# Side-chain variants of a minibinder against a bacterial DUF1428 domain-containing protein

Target sequence: MRYMDGFVIPVPDGNKQAYIDMAAKAAPIFIEHGAIRVVETWNDDVPTGKVNDFRTAVIAKEGESVVFSWIEWPSKAVRDEGMAKVMKDERMQPDGDMPFSGERLIYGGFATLVDTGEG

Starting binder sequence: SDEGLTKSERIKKRWREIRDKLVELFDLAEANKDNPEYKKKLRERFRELLKFAKKNREAGDMFLLKMLLFFYQLYFGDDKELSPNEIYDIYDDD

This is the structural model for those sequences.
Amino acid sequence: MRYMDGFVIPVPDGNKQAYIDMAAKAAPIFIEHGAIRVVETWNDDVPTGKVNDFRTAVIAKEGESVVFSWIEWPSKAVRDEGMAKVMKDERMQPDGDMPFSGERLIYGGFATLVDTGEG
Amino acid sequence: SDEGLTKSERIKKRWREIRDKLVELFDLAEANKDNPEYKKKLRERFRELLKFAKKNREAGDMFLLKMLLFFYQLYFGDDKELSPNEIYDIYDDD
């Protein structure tokens, strides 16, 4: 069953293009090391929650937007091996300043419970 | 040395140092994964890396955080002495 690495990332609005450029560089490297798909998305219709929402989950500030992204792997075993290889890949070294900090992002690995996309 | 480096250049240098130290730890962990006595030494060295990363937290990014958490989950996911909070605390102002 597929295994996912999921992310929610607060990004200053002015850094959207820098984020896209960084993600476009990194995504093929993950694919090269065994990922099936890398998807990066930018908030479009994110509702405000009474208790919580995608913005409050990462303490998004005024002037920031939220990225919801994930990496799909064929299995956890392939993901563990592929991530180790990505960690060693010199192409992951940043070319310039990062468009966001690691302070508020959230990340985790997720095992698939339901997958109904066959077809 | 840091002599003559801009702030951005120092940040990239520290990023590479943290990443290289983590790669070294990963290689040592893989070489000794069947040796339970080595796990205590690996934990001590990982904590030294986290201390170094905290001292240089301006060099942190999503990739380094993700790799630190990945390493933790892989080798210490069932560990009772080390928790993922030690990684998140790198970026805590407390």
């Amino acid at each position: 069953m597929r295994y996912m690495d999921g992310f929610v990332i607060p990004v200053p609005d002015g850094n959207k293009q820098a984020y896209i450029d960084m993600a476009a560089k990194a995504a093929p490297i993950f694919i090269e090391h065994g990922a099936i798909r890398v998807v990066e998305t930018w908030n479009d219709d994110v509702p405000t929650g009474k208790v919580n929402d995608f913005r409050t989950a990462v303490i998004a500030k005024e002037g920031e937007s939220v990225v919801f992204s994930w990496i799909e792997w064929p299995s956890k075993a392939v993901r563990d091996e592929g991530m180790a290889k990505v960690m060693k890949d010199e192409r992951m070294q940043p070319d310039g300043d990062m468009p966001f900090s690691g302070e508020r992002l959230i990340y985790g690995g997720f095992a698939t419970l339901v997958d109904t996309g066959e077809g | 040395s840091d002599e003559g480096l801009t702030k951005s250049e120092r940040i990239k240098k520290r990023w590479r140092e943290i990443r290289d130290k983590l790669v070294e730890l990963f290689d040592l962990a893989e070489a000794n994964k069947d040796n339970p006595e080595y796990k205590k030494k690996l934990r001590e060295r990982f904590r030294e890396l986290l201390k170094f990363a905290k001292k240089n937290r301006e060099a942190g990014d999503m990739f380094l955080l993700k790799m630190l958490l990945f390493f933790y989950q892989l080798y210490f996911g069932d560990d009772k002495e080390l928790s993922p909070n030690e990684i998140y605390d790198i970026y805590d102002d407390d």

The binder rests mainly on its first and third helices. They cover a nonpolar target surface that includes Phe7, Met83, Met87, Met92 and Tyr107, bordered by the charged Lys88, Glu90 and Asp97. All structures and binding outcomes here are computed predictions, not measurements.

## 1. Positions 64, 70 and 73

Binder leucine 64 changes to methionine, phenylalanine 70 to aspartate and glutamine 73 to lysine. In helix 3, Phe70 lies against target Asp80, Met83 and Ala84, Gln73 grazes target Arg79, and Leu64 has no stable partner.

The prediction is weaker binding than the starting design, which remains the current lead. The candidate cannot be placed reliably on the target; a carboxylate replacing a ring beside target Asp80 is one plausible cause.

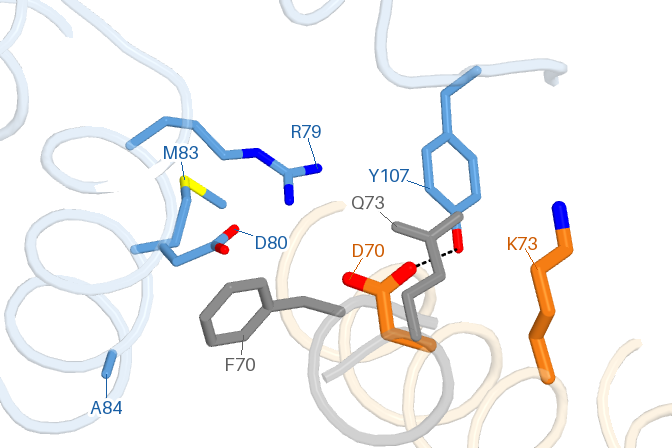
Phenylalanine 70 to aspartate and glutamine 73 to lysine (old gray, new orange), with target Arg79, Asp80 and Met83 (blue). Dashes in these pictures mark polar contacts in a single prediction; a bond that most other predictions lack is treated as absent in the text.

## 2. Positions 15 and 70

Binder tryptophan 15 changes to tyrosine and phenylalanine 70 to histidine. Trp15, in helix 1, covers target Met92, Gln93 and Pro94.

With both installed, the binder is predicted to be equivalent to the current lead. Tyr15 retains target Gln93 and Pro94, while His70 hydrogen-bonds to target Arg79, perhaps offsetting lost nonpolar packing.

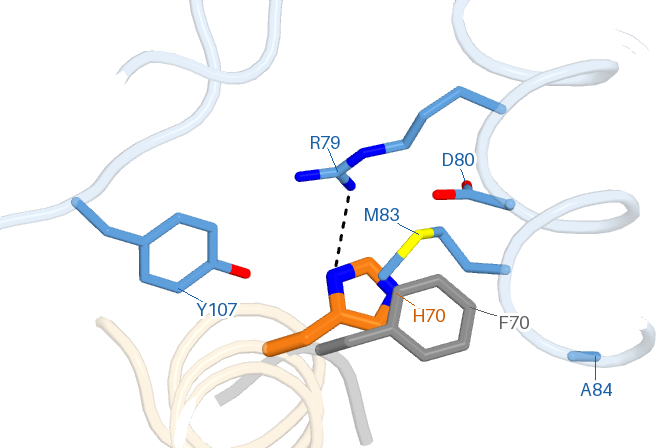
Phenylalanine 70 to histidine, with target Arg79, Asp80 and Met83.

## 3. Positions 8, 61 and 65

Binder serine 8 changes to lysine, aspartate 61 to phenylalanine and leucine 65 to tryptophan. Ser8 hydrogen-bonds to target Asp97; the other two touch target Met98 and Leu105, respectively.

Following these changes, the modelled complex shows essentially unchanged binding. Lys8 lies along target Asp95 and Gly96, and neither ring finds a new partner, suggesting that the added bulk goes unused.

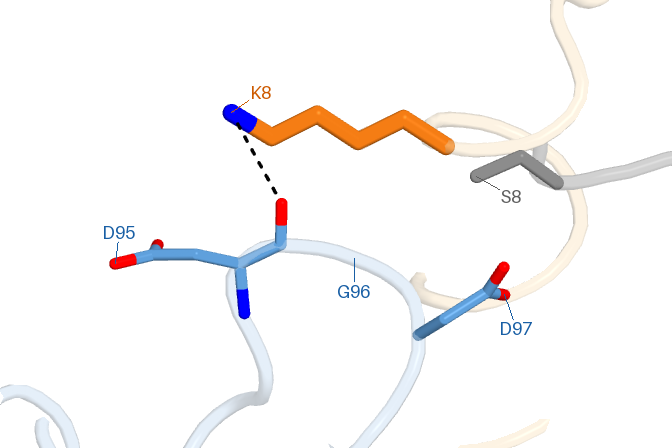
Serine 8 to lysine, with target Asp95, Gly96 and Asp97.

## 4. Positions 12, 70 and 91

Binder lysine 12 changes to arginine, phenylalanine 70 to tyrosine and tyrosine 91 to glutamate. Lys12 hydrogen-bonds to the target Asp95 backbone, and Tyr91, in helix 4, meets target Glu103.

The computed outcome is no real change in binding. The binder shifts: Arg12 meets target Gln93 and Pro94, Tyr70 hydrogen-bonds to target Asp80, and Glu91 disengages. Gains and losses may cancel.

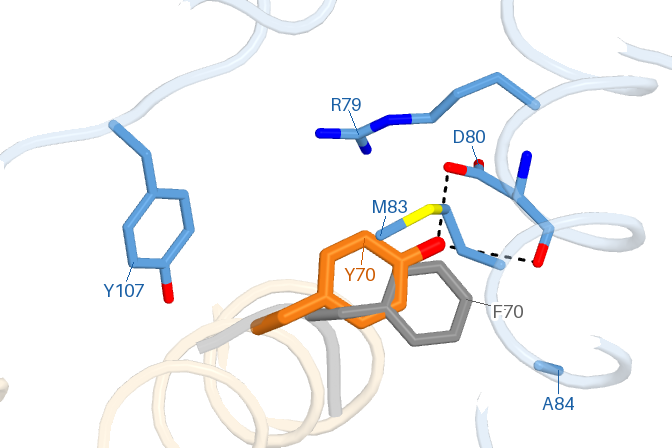
Phenylalanine 70 to tyrosine, with target Arg79 and Asp80.

## 5. Position 69

Binder leucine 69, which rests on target Tyr107, changes to alanine.

This candidate is predicted to bind about as strongly as the current lead. Ala69 makes no lasting contact, so the leucine's packing probably contributes little.

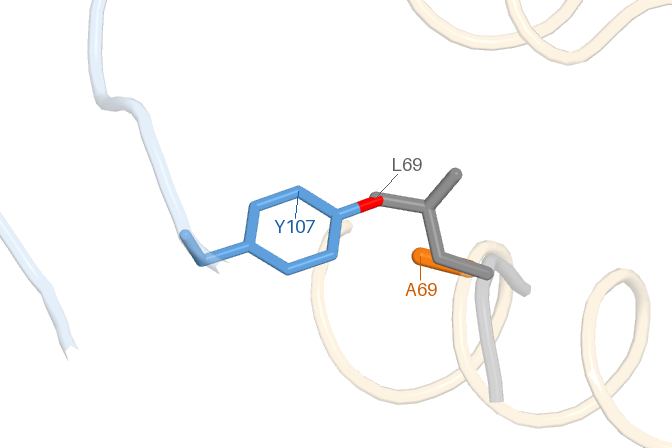
Leucine 69 to alanine, with target Tyr107.

## 6. Positions 63 and 67

Binder phenylalanine 63 changes to tyrosine and methionine 67 to phenylalanine. In helix 3, Phe63 touches target Val86 and Met92, and Met67, one turn along, touches target Met83 and Met87.

For this variant, binding is expected to be far stronger, and it becomes the current lead. Tyr63 reaches target Met22, Ala26 and Phe30 while keeping Met92, and Phe67 spans target Met83, Val86, Met87 and Met92. Flexible methionines fit well around aromatic rings, so the pair probably fills this surface better, although neither change is tested alone.

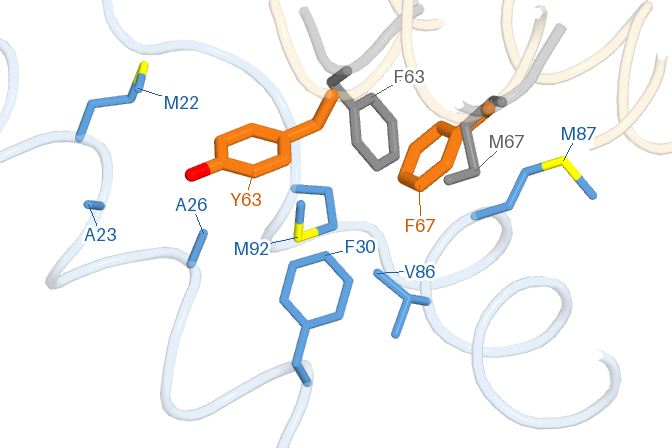
Phenylalanine 63 to tyrosine and methionine 67 to phenylalanine, with target Met22, Phe30, Met87 and Met92.

## 7. Position 60

Binder glycine 60 changes to valine. The backbone of this loop glycine hydrogen-bonds to target Asp97 and Met98.

The computed verdict is better binding, and Val60 is carried forward. The valine only brushes target Met98 and loses those hydrogen bonds, so the contacts do not explain the gain, though binder Tyr91 picks up packing against target Glu103.

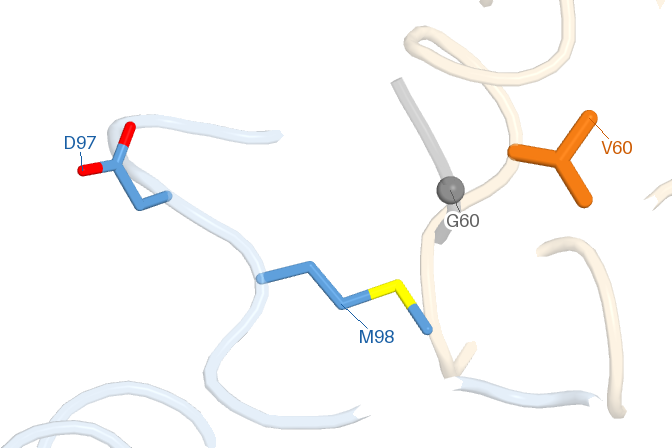
Glycine 60 to valine, with target Asp97 and Met98.

## 8. Positions 63 and 91

Binder tyrosine 63 reverts to phenylalanine and tyrosine 91 changes to glutamate. Tyr63 sits among target Met22, Ala26, Phe30 and Met92, and Tyr91 against target Gly102 and Glu103.

With both installed, the binder is predicted to be inferior. Phe63 keeps the same partners, whereas Glu91 has none. Lost packing at 91 may matter, but candidate 4 tolerates that glutamate, so the missing hydroxyl at 63 could also contribute.

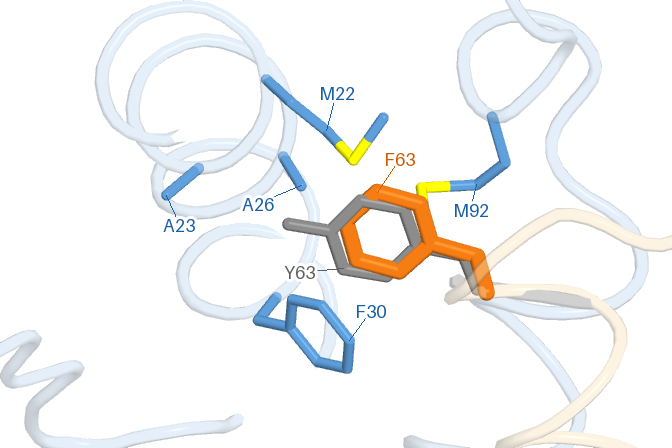
Tyrosine 63 to phenylalanine, with target Met22, Ala26 and Phe30.

## 9. Positions 11 and 67

Binder isoleucine 11 changes to phenylalanine and phenylalanine 67 to tyrosine. Ile11 skims target Pro94, and Phe67 contacts target Met83, Val86, Met87 and Met92.

Following these changes, predicted binding stays about level. Phe11 covers target Pro94 and Gly96, while Tyr67 gives up only target Met92. Either ring appears acceptable at 67, unless Phe11 masks a cost.

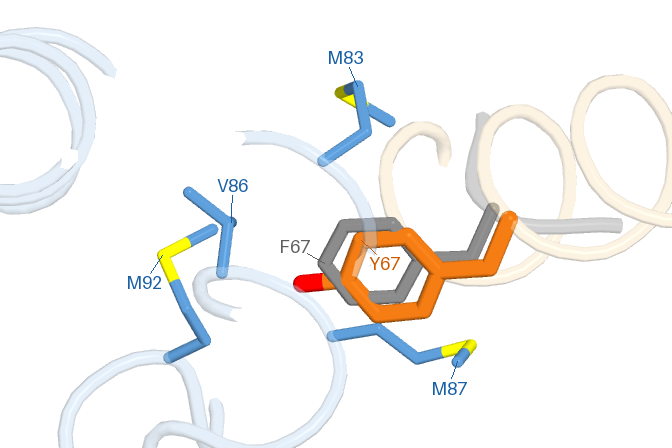
Phenylalanine 67 to tyrosine, with target Met83, Val86, Met87 and Met92.

## 10. Position 69

Binder leucine 69, still against target Tyr107, changes to valine.

The modelled outcome is no appreciable change in binding. Val69 preserves the contact and, like the earlier alanine, suggests a permissive position.

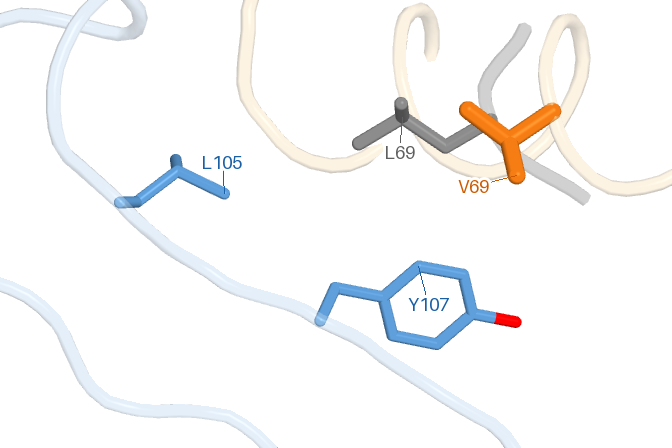
Leucine 69 to valine, with target Leu105 and Tyr107.

## 11. Position 74

Binder leucine 74, in marginal contact with target Asp80, changes to tyrosine.

This candidate is computed to bind about as well as the current lead. Tyr74 leans more fully on target Asp80, but a ring against a carboxylate probably offers little.

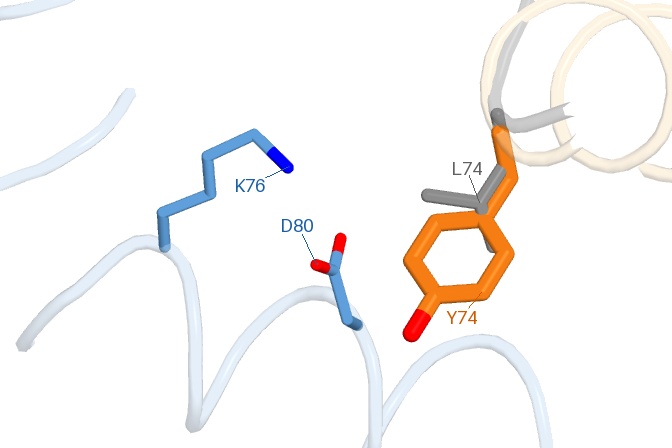
Leucine 74 to tyrosine, with target Lys76 and Asp80.

## 12. Positions 61, 67 and 88

Binder aspartate 61 changes to threonine, phenylalanine 67 to isoleucine and tyrosine 88 to phenylalanine. Asp61 touches target Met98, Phe67 occupies the methionine-rich patch, and Tyr88 grazes target Gly102, Glu103, Leu105 and Ile106.

For this variant, binding is expected to be far weaker than the current lead's. Ile67 loses target Met83 and Met92, Thr61 moves to target Pro94, and Phe88 grazes only target Leu105. Isoleucine may underfill the patch, although its effect is not isolated.

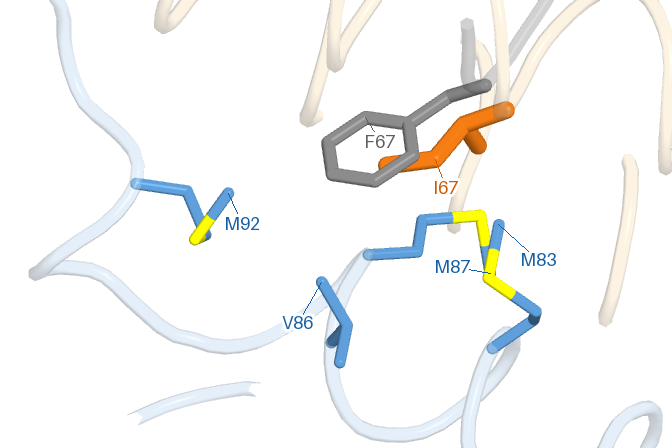
Phenylalanine 67 to isoleucine, with target Met83, Val86, Met87 and Met92.

## 13. Position 62

Binder methionine 62, nestled against target Ile9, Tyr19, Phe100 and Leu105, changes to tryptophan.

The prediction is no real difference. Trp62 adds target Val11 and Met22 and hydrogen-bonds to the target backbone at Phe100 and Ser101. The contacts do not reveal why this brings no benefit.

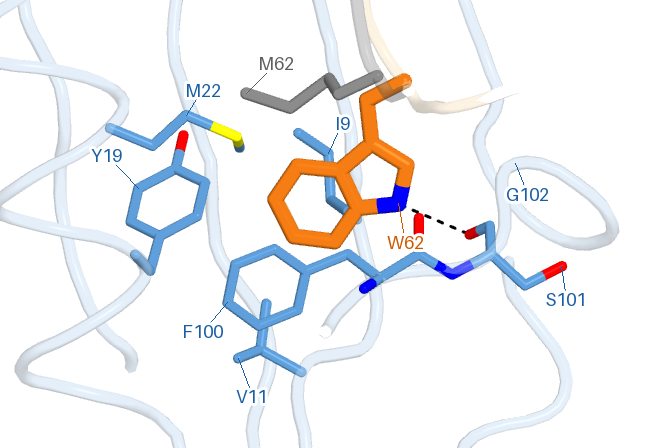
Methionine 62 to tryptophan, with target Val11, Tyr19, Met22 and Phe100.

## 14. Positions 19, 26 and 70

Binder arginine 19 changes to alanine, phenylalanine 26 to methionine and phenylalanine 70 to serine. Arg19 forms a salt bridge with target Glu90 and hydrogen-bonds to the target Met87 backbone. Phe26 touches target Ala84 and Met87, and Phe70 target Arg79, Asp80 and Met83.

The predicted outcome is a large loss of binding. Met26 keeps its partners, but Ala19 and Ser70 largely disengage, and binder Arg16 also loses its bridge to target Glu90. Polar and packing losses probably combine.

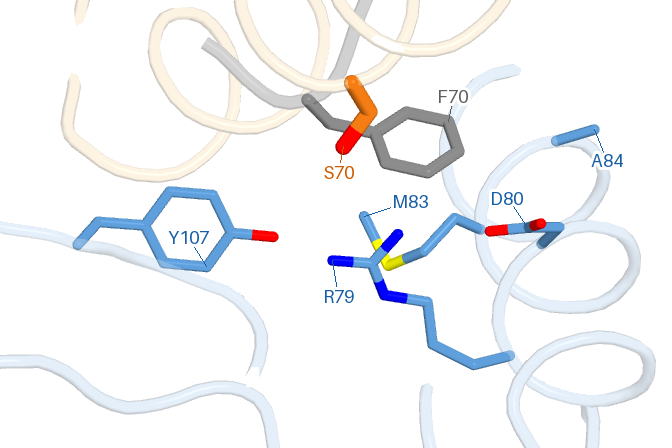
Phenylalanine 70 to serine, with target Arg79, Asp80 and Met83.

## 15. Position 16

Binder arginine 16 changes to lysine. From helix 1, Arg16 pairs with target Glu90 and hydrogen-bonds to target Gln93.

This candidate is modelled to bind more strongly and becomes the current lead. Lys16 scarcely reaches either partner, while binder Lys12 settles against target Gln93. These contacts leave the improvement unexplained.

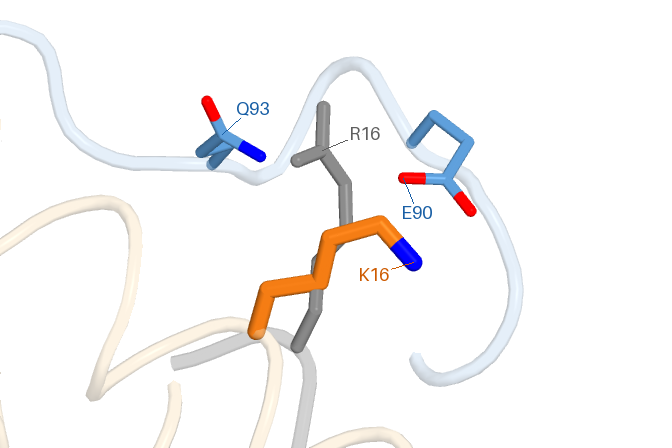
Arginine 16 to lysine, with target Glu90 and Gln93.

## 16. Positions 16, 31 and 66

Binder lysine 16 reverts to arginine, alanine 31 changes to glutamate and lysine 66 to valine. Lys16 grazes target Glu90 and Gln93, Ala31 has no stable partner, and Lys66 lies on target Phe7.

For this variant, binding is expected to be stronger, and all three changes are kept. Arg16 regains its salt bridge, Glu31 stays unengaged, and Val66 meets target Phe7, Leu105 and Tyr107. Valine plausibly suits these nonpolar residues better than a charged lysine, but no candidate isolates it.

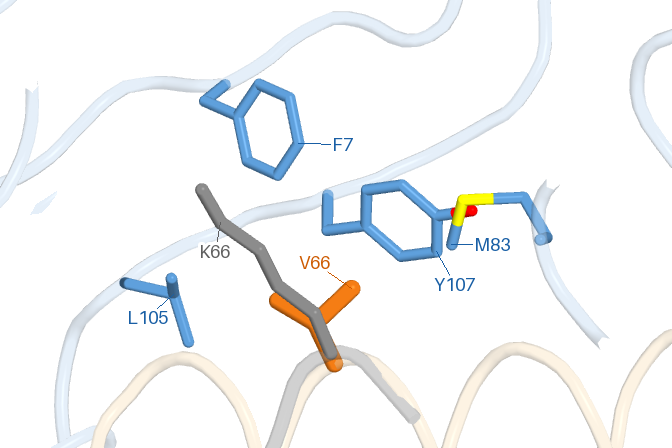
Lysine 66 to valine, with target Phe7, Leu105 and Tyr107.

## 17. Positions 61 and 62

Binder aspartate 61 changes to serine and methionine 62 to proline. Asp61 lightly touches target Pro94, Phe100 and Gly102. Met62 contacts target Ile9, Tyr19, Met22 and Phe100, sharing a backbone hydrogen bond with the last.

The candidate is predicted to match the current lead and is not retained. Both new residues meet target Met98. Pro62 keeps target Phe100 but, lacking an amide hydrogen, loses the bond. Why these losses are tolerated is unclear.

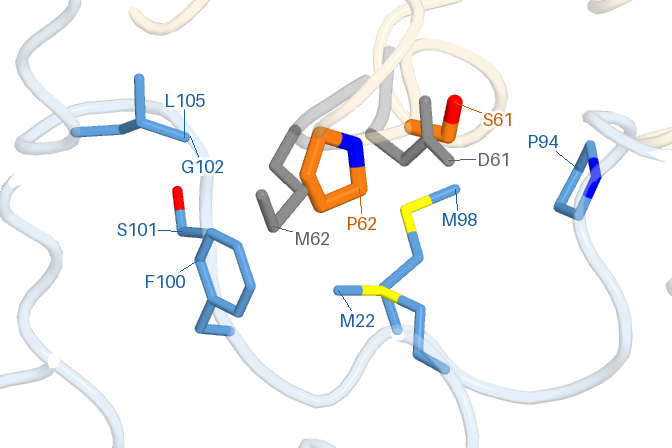
Methionine 62 to proline and aspartate 61 to serine, with target Met98 and Phe100.

## The best design and what the target favors

Candidate 16 is best overall, with predicted binding far stronger than the starting design's. It differs from the start by Glu31, Val60, Tyr63, Val66 and Phe67.

Final binder sequence: SDEGLTKSERIKKRWREIRDKLVELFDLAEENKDNPEYKKKLRERFRELLKFAKKNREAVDMYLLVFLLFFYQLYFGDDKELSPNEIYDIYDDD

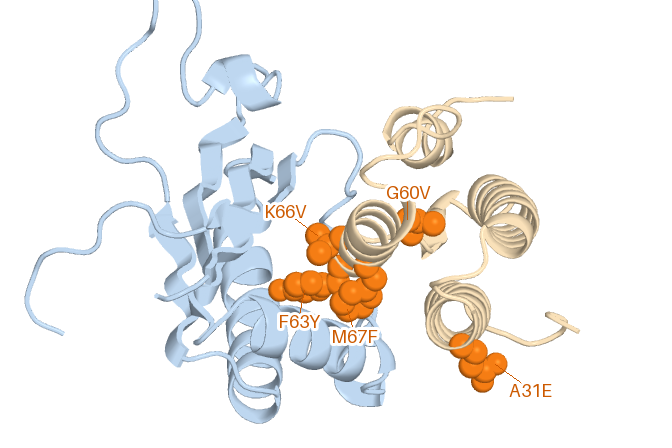
The final complex, with the target pale blue, the binder pale orange and side chains that differ from the start as orange spheres.

The predictions favor a largely nonpolar face on binder helix 3: tyrosine at 63 toward target Met22 and Phe30, an aromatic ring at 67 among the target's methionines, a ring at 70 beside target Arg79 and Asp80, and probably valine at 66. Most of this evidence comes from combined changes. On helix 1, Trp15 and Phe26 extend the packing, and Arg19 pairs with target Glu90. Valine at 60 and lysine at 16 are each favored as single changes, although the best design carries Arg16.

Binder positions 62, 69 and 74 accept substitution, and extra bulk at 62 or 74 brings no predicted gain. The predictions disfavor combinations that put aspartate or serine at 70, put isoleucine at 67, shorten Arg19, or remove both Tyr63 and Tyr91.